Q: The target is a cytosolic protein from Bacillota.

Target sequence: MKSRTFETTNNYKLTIKNRKSAVIFEIEEEQANKHYQYWFAFTPDGFIDFIKYIEKIANESWVNLQPKEADSLGSDYYEYYDRELDNNGYLRIKNNGLLIERPSLESNRLYQFNKKKMESFIYDLRGK

Starting minibinder sequence: MTLEEDIQLFAELSGERAGLNSTIEYLEAQGNYAYDEIIHKLRQMAGAVKQEMEAALKRIKAKQ

Predicted structure:
């Protein structure tokens, strides 16, 4: 599993892991404290670098990835169900950053993508 | 439920979900962790509404 950590302007460390058929976001374990919500703020250039990295690893994790607008009630990246934690994680793009609600206070896992969620996420990132 | 009733229910649930999401966005914008658990609970409510919307949509598609 490949891993890269981005340090944001507001001193959070976003760790991005990828394997075949998954991309996973985690907060650095030392920063996984008392709340569900995390704001990851980037500079404009830092966010461009983040977007380039996301597109790179997404094409490593899935074949024939085709970014496209979400097509139904349940296909967007705003919400995913974490089967291990038995709760939902939430993700929104805001300005040059990410608002993430992690599924559980007991885990540093923030969010996990499948192919369709990644396709809609990249589509929206490109419209920034 | 008739097709018309399911369509009306879907529209009402869509408005409810939009209202919940607008409230969540407002609270998130405050940047105050005191709202952290309230936001989490509002998202659970919005998720329940979404499940009802999906069920209504399935019934609508089955009747068309």
């Amino acid at each position: 599993m490949k891993s890269r950590t981005f340090e944001t302007t507001n001193n959070y460390k976003l760790t991005i892991k990828n394997r075949k058929s998954a991309v996973i976001f985690e907060i650095e374990e030392e920063q996984a404290n008392k709340h569900y919500q995390y704001w990851f703020a980037f500079t404009p250039d830092g966010f461009i670098d983040f977007i380039k990295y996301i597109e790179k690893i997404a094409n490593e994790s899935w074949v024939n990835l085709q970014p496209k607008e979400a097509d139904s009630l349940g296909s967007d990246y705003y919400e995913y169900y974490d089967r291990e934690l038995d709760n939902n994680g939430y993700l929104r793009i805001k300005n040059n950053g990410l608002l993430i609600e992690r599924p559980s206070l007991e885990s540093n896992r923030l969010y996990q993508f499948n192919k369709k969620k990644m396709e809609s996420f990249i589509y929206d990132l490109r419209g920034k | 439920m008739t097709l018309e009733e399911d369509i009306q229910l879907f529209a009402e649930l869509s408005g409810e979900r939009a209202g919940l999401n607008s409230t969540i966005e407002y609270l998130e914008a405050q940047g105050n962790y005191a709202y952290d658990e309230i936001i989490h609970k509002l998202r659970q409510m919005a998720g329940a509404v979404k499940q009802e919307m999906e069920a209504a949509l399935k019934r609508i598609k089955a009747k068309q």

All structures and binding effects discussed here are computed, not measured.

What happens on mutating the binder's glutamate 28 to aspartate and aspartate 36 to tyrosine?

A: Glu28, in helix 1, forms a salt bridge with target Arg92. Asp36, in helix 2, lies against target His35 and Tyr36 and hydrogen-bonds to the backbone of Tyr36 and Gln37. The pair is predicted to be harmful. No reliable binding pose emerges, so contacts cannot explain why. The starting design remains the parent.

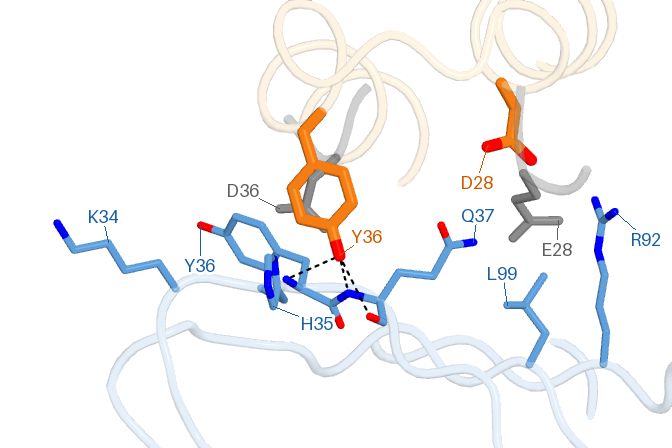
Aspartate 36 to tyrosine and glutamate 28 to aspartate near target Tyr36 and Arg92, with old side chains gray, new ones orange and target residues blue. Throughout, dashed lines are the polar contacts of just the one model drawn; a bond that most other predictions lack is treated as absent in the text.

Q: What about arginine 17 to glutamine, aspartate 36 to phenylalanine and arginine 43 to asparagine?

A: Arg17 grazes target Leu73. Arg43, in helix 2, hydrogen-bonds to target Gln37, rests on Tyr90 and pairs with Glu101, though near the positive Arg92. This set is predicted to be harmful, and the binder's placement is uncertain. Losing polar bonds at both 36 and 43 may be responsible.

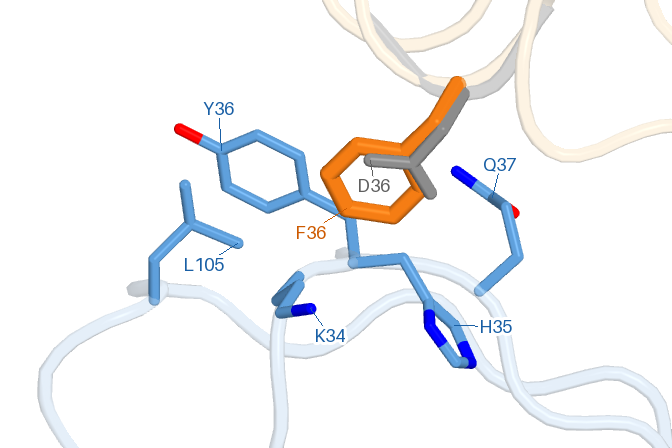
Aspartate 36 to phenylalanine, overlaid on the parent's pose, near target His35, Tyr36 and Gln37.

Q: And glutamate 28 to tryptophan with arginine 43 to valine?

A: The old residues form salt bridges with target Arg92 and Glu101, respectively. Replacing them is predicted to be harmful. There is no dependable pose, perhaps because neither neutral replacement can keep its bridge.

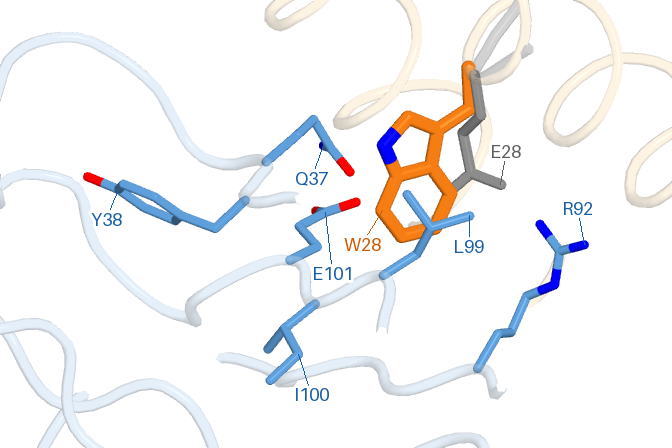
Glutamate 28 to tryptophan, overlaid on the parent's pose, near target Arg92 and Leu99.

Q: How do glutamate 25 to aspartate, glutamate 28 to arginine and glutamate 54 to lysine fare?

A: Glu25 and Glu28 both pair with target Arg92, while Glu54 leans on target Leu73. The combination is predicted to be harmful and leaves the pose unresolved. An arginine facing Arg92 could be repelled, but that mutation is not isolated.

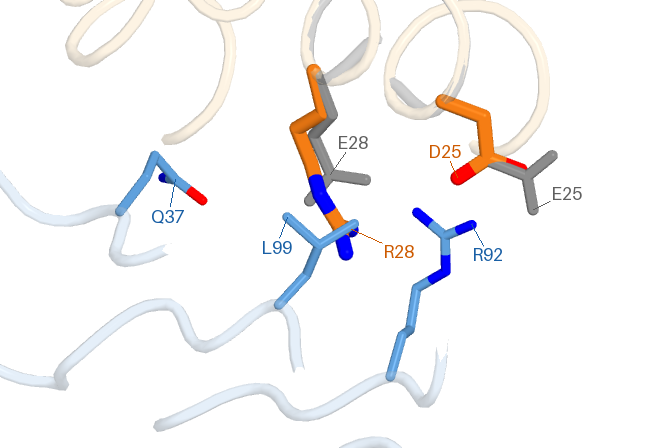
Glutamate 28 to arginine and glutamate 25 to aspartate, overlaid on the parent's pose, near target Arg92.

Q: What comes of isoleucine 39 to tyrosine and lysine 50 to asparagine?

A: In helix 2, Ile39 brushes target Gln37 and Glu101, and Lys50 meets target Leu73 and forms a salt bridge with Glu79. These mutations are predicted to be harmful. Without a trustworthy pose, crowding at 39 and the lost charge at 50 are only guesses at the cause.

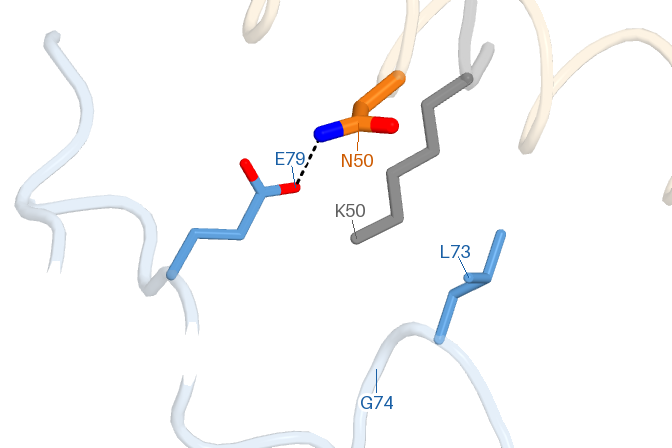
Lysine 50 to asparagine beside target Leu73 and Glu79.

Q: What if the design changes glutamate 25 to aspartate and aspartate 36 to proline?

A: Glu25 pairs with target Arg92, and Asp36 holds the target backbone. The change is predicted to be harmful, with no clear pose. Proline cannot make aspartate's hydrogen bonds and might also disturb helix 2.

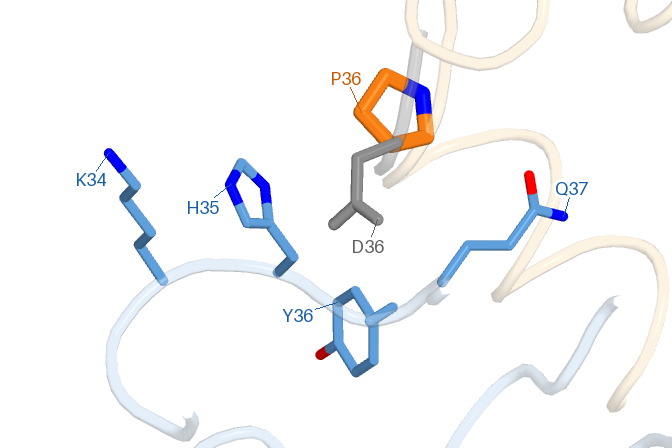
Aspartate 36 to proline beside target His35, Tyr36 and Gln37.

Q: And aspartate 36 to glycine with methionine 53 to isoleucine?

A: Asp36 bonds to the backbone of target Tyr36 and Gln37, while Met53 rests against target Leu73. Together the mutations are predicted to be harmful. No convincing complex appears, possibly because glycine removes the bonding side chain and loosens the helix.

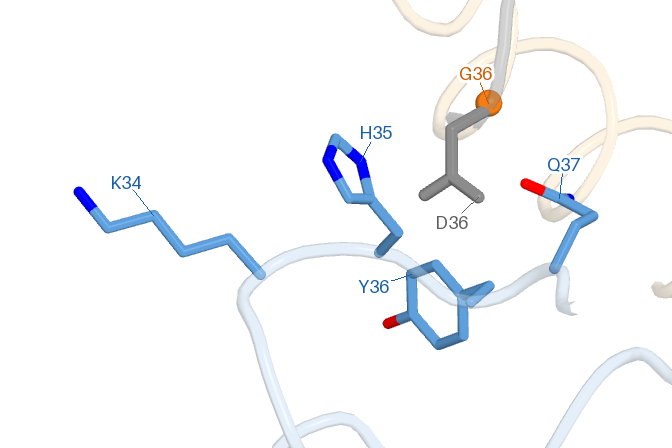
Aspartate 36 to glycine next to target Lys34 through Gln37.

Q: What about asparagine 21 to isoleucine and glutamate 25 to aspartate?

A: In helix 1, Asn21 has no lasting contact with the target, and Glu25 pairs with target Arg92. This pair is predicted to be helpful, and the design becomes the parent. Ile21 grazes target Tyr78, while Asp25 keeps the salt bridge and also lies against Arg92. Binder Glu28 gains contact with target Leu99, binder Tyr33 engages target Gln37, and binder Arg43 is no longer close to Arg92.

The helix may seat better, but neither mutation can take sole credit. Asp25 also appears in two rejected designs, so its companions evidently matter.

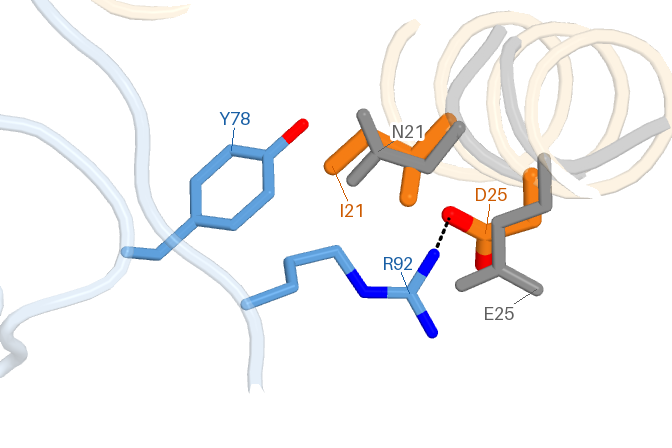
Glutamate 25 to aspartate and asparagine 21 to isoleucine beside target Tyr78 and Arg92.

Q: How does this parent respond to aspartate 25 to lysine, alanine 29 to glutamate and histidine 40 to leucine?

A: Asp25 pairs with target Arg92, Ala29 just reaches target Lys94, and His40 hydrogen-bonds to target Tyr36 and Glu101. The set is predicted to be very harmful, and no reliable pose remains. Lysine may repel Arg92, and leucine cannot supply histidine's bonds.

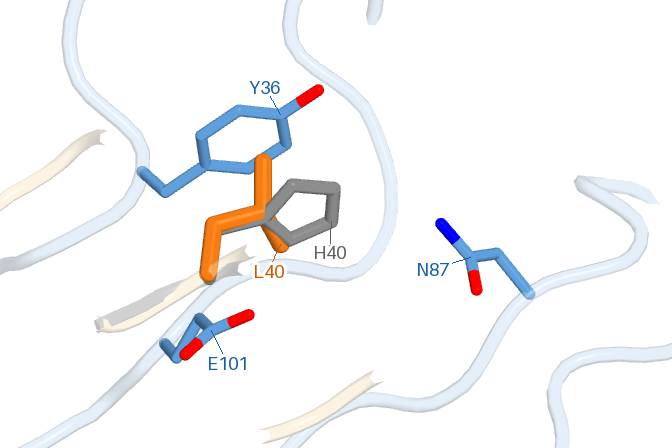
Histidine 40 to leucine, overlaid on the parent's pose, near target Tyr36 and Glu101.

Q: What does alanine 29 to aspartate do alone?

A: Ala29, in helix 1, makes only glancing contact with target Lys94. The mutation is predicted to be helpful and joins the parent. Asp29 forms salt bridges with both target Arg92 and Lys94, and binder Ile21 settles against target Tyr78. The likely reason is that one carboxylate now complements two neighboring positive side chains on the target's strand.

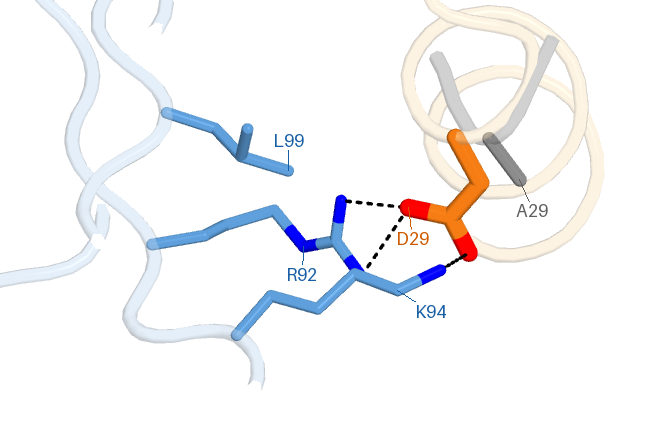
Alanine 29 to aspartate beside target Arg92, Lys94 and Leu99.

Q: What about aspartate 25 to glutamate, aspartate 29 to alanine and tyrosine 33 to phenylalanine?

A: Asp25 now bonds to target Tyr78 as well as Arg92, and Asp29 bridges Arg92 and Lys94. Tyr33, in helix 2, nestles against target His35, Gln37 and Trp39, hydrogen-bonding to target Tyr12 and the Gln37 backbone. These mutations are predicted to be strongly harmful.

Glu25 keeps Arg92 but loses Tyr78, Ala29 has no stable partner, and Phe33 retains only His35. Binder Arg43 again sits near Arg92. The lost polar bonds probably add up.

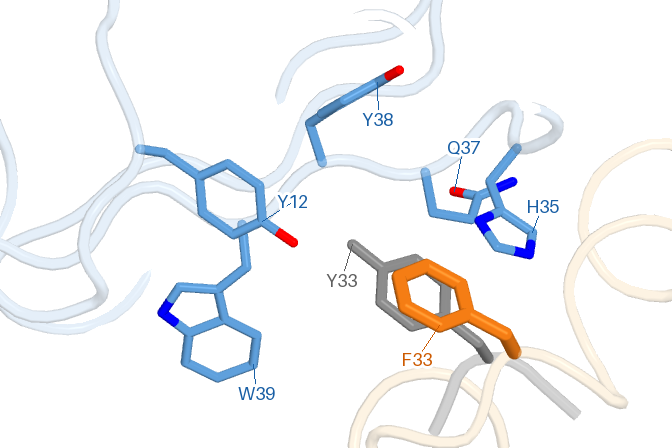
Tyrosine 33 to phenylalanine among target Tyr12, His35, Gln37 and Trp39.

Q: And tyrosine 33 to proline with isoleucine 39 to leucine?

A: Tyr33 covers target His35, Gln37 and Trp39, and Ile39 also rests on Gln37. The pair is predicted to be very harmful. The pose is too uncertain to explain this, though proline removes the ring and could alter the start of helix 2.

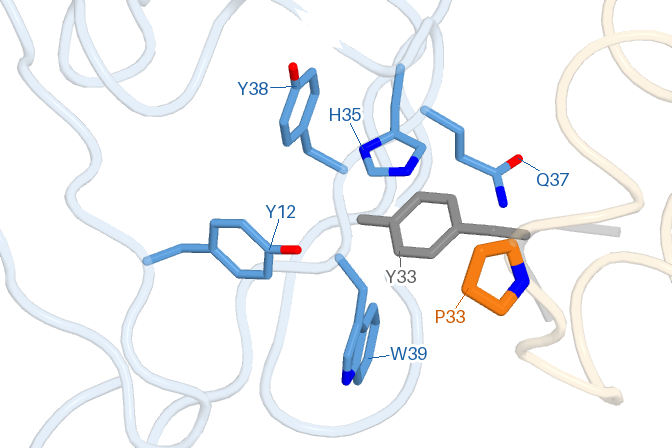
Tyrosine 33 to proline near target His35, Gln37 and Trp39.

Q: What follows from aspartate 25 to glutamine, glycine 31 to leucine and aspartate 36 to alanine?

A: Asp25 bonds to target Tyr78 and Arg92, Gly31 in the binder's loop skims target Trp39, and Asp36 holds the target backbone. The combination is predicted to be severely harmful.

Leu31 gains contact with Trp39, but Gln25 touches Arg92 without a salt bridge, and Ala36 keeps just His35 and a bond from its own backbone to Gln37. Binder Ile21 and Arg43 also lose their hold on Tyr78. The added packing apparently cannot make up for the two missing carboxylates.

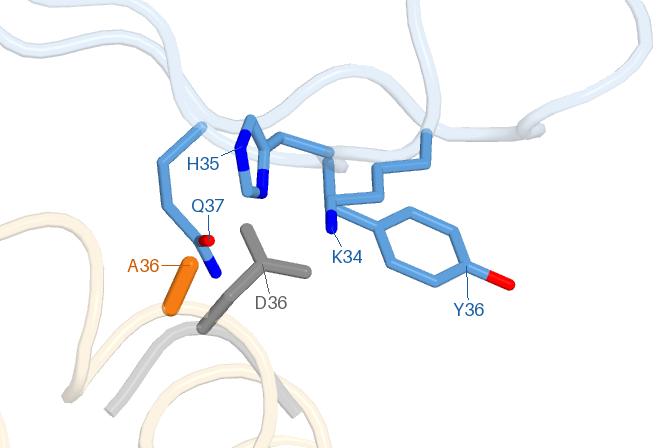
Aspartate 36 to alanine beside target His35, Tyr36 and Gln37.

Q: How about isoleucine 24 to tyrosine, histidine 40 to leucine and arginine 43 to phenylalanine?

A: Ile24 lightly touches target Tyr78. His40 and Arg43 both bond to target Glu101, and to target Tyr36 and Tyr78, respectively. Replacing all three is predicted to be very harmful, with no credible pose. Hydrophobic side chains may leave Glu101 without polar partners.

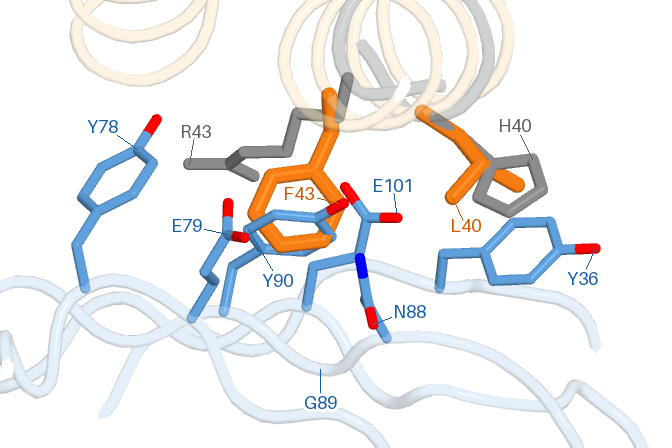
Arginine 43 to phenylalanine and histidine 40 to leucine, overlaid on the parent's pose, near target Tyr36, Tyr90 and Glu101.

Q: What of aspartate 25 to alanine, aspartate 29 to alanine and tyrosine 33 to leucine?

A: Between them the aspartates engage target Tyr78, Arg92 and Lys94, while Tyr33 bonds to target Tyr12 and Gln37. This set is predicted to be highly harmful. The binder finds no definite position, plausibly because two acids facing the positive patch are gone.

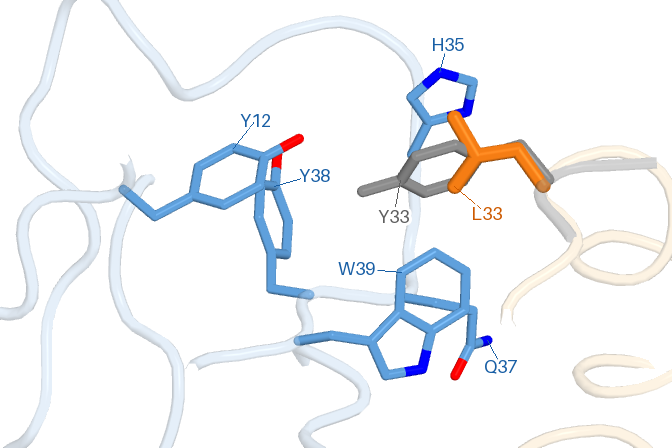
Tyrosine 33 to leucine, overlaid on the parent's pose, near target Tyr12, Gln37 and Trp39.

Q: What does aspartate 36 to glutamate do by itself?

A: Asp36 fits against target His35, Tyr36 and Gln37, bonding to the backbone of the latter two. Lengthening it is predicted to be very harmful. Glu36 still touches all three and gains a hydrogen bond to His35, but loses the one to the Gln37 backbone. Since the charge is unchanged, the site seems to depend on exact reach.

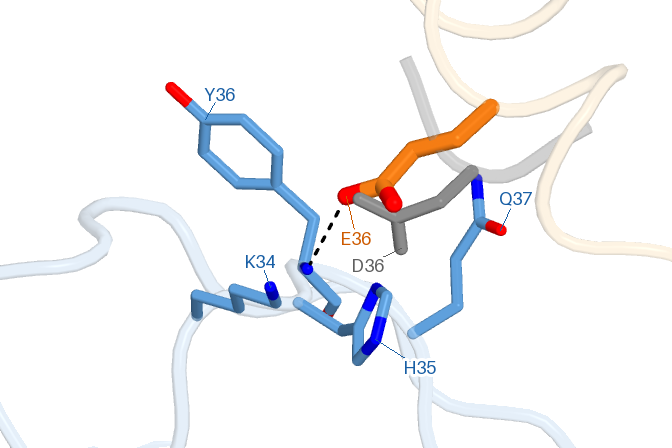
Aspartate 36 to glutamate beside target His35, Tyr36 and Gln37.

Q: And aspartate 29 to leucine?

A: Asp29 pairs with target Arg92 and Lys94. Leucine here is predicted to be strongly harmful. It still lies against Lys94, but both salt bridges vanish and binder Arg43 is again near Arg92. This suggests that negative charge matters more here than filling space.

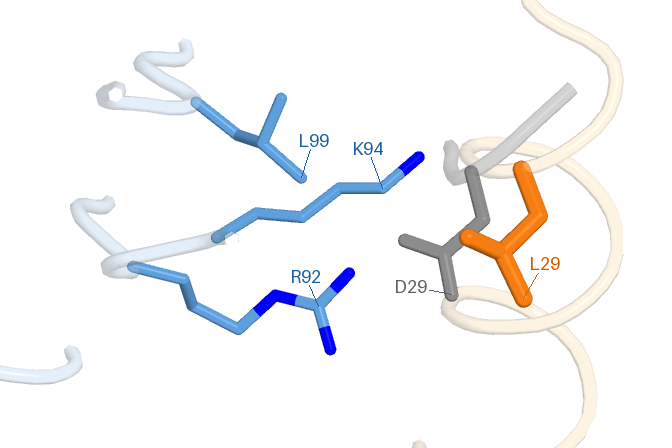
Aspartate 29 to leucine beside target Arg92, Lys94 and Leu99.

Q: What about glycine 31 to glutamine, tyrosine 33 to valine and glycine 47 to asparagine?

A: Gly31 skims target Trp39, Tyr33 contacts target Tyr12, His35, Gln37 and Trp39, and Gly47, in helix 2, has no consistent partner. The trio is predicted to be helpful and is carried forward.

Gln31 lies against target Trp39 and Leu99, Val33 keeps only Trp39, and Asn47 hydrogen-bonds to target Asn88. New contacts at the former glycines may outweigh those lost with the tyrosine, but the three contributions cannot be separated.

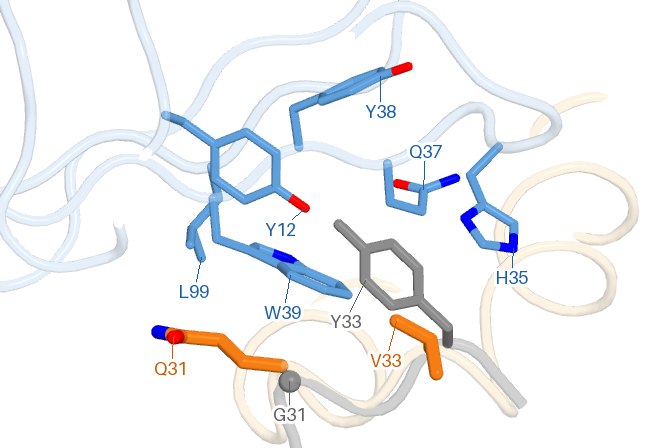
Tyrosine 33 to valine and glycine 31 to glutamine near target Trp39 and Leu99.

Q: Which design is best overall?

A: The one just described, which is predicted to be far better than the start. It carries Ile21, Asp25, Asp29, Gln31, Val33 and Asn47, and its interface is modelled with confidence.

Final sequence: MTLEEDIQLFAELSGERAGLISTIDYLEDQQNVAYDEIIHKLRQMANAVKQEMEAALKRIKAKQ

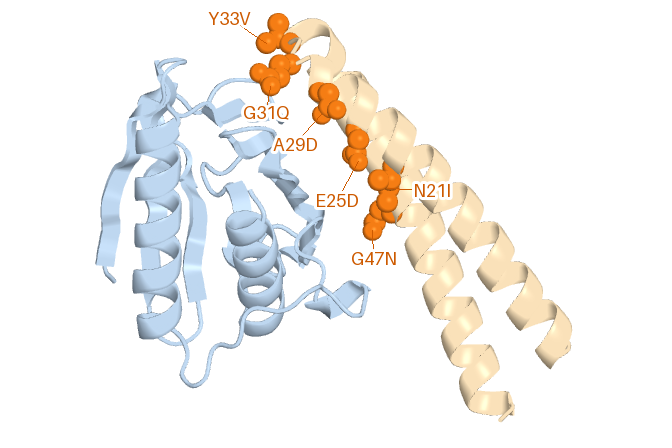
The whole final complex, with the target pale blue, the binder pale orange and side chains that differ from the start as orange spheres.

Q: What does this target want from a binder?

A: The predictions favor acids on helix 1, at binder positions 25, 28 and 29, facing the patch formed by target Arg92 and Lys94. Asp29 has the clearest support, beating both alanine and leucine in single mutations.

On helix 2 they favor a short aspartate at 36 to bond to the target backbone, where even glutamate is predicted to be very harmful. They also favor keeping His40 and Arg43 around target Glu101, and Lys50 opposite target Glu79, although these are only changed in combinations. Gln31 and Val33 against target Trp39, with Asn47 bonding to target Asn88, are favored as a group, and Ile21 is favored together with Asp25.

The predictions argue against placing positive charges opposite target Arg92, putting proline early in helix 2, or trading salt bridges and hydrogen bonds at the binder's charged positions for hydrophobic bulk.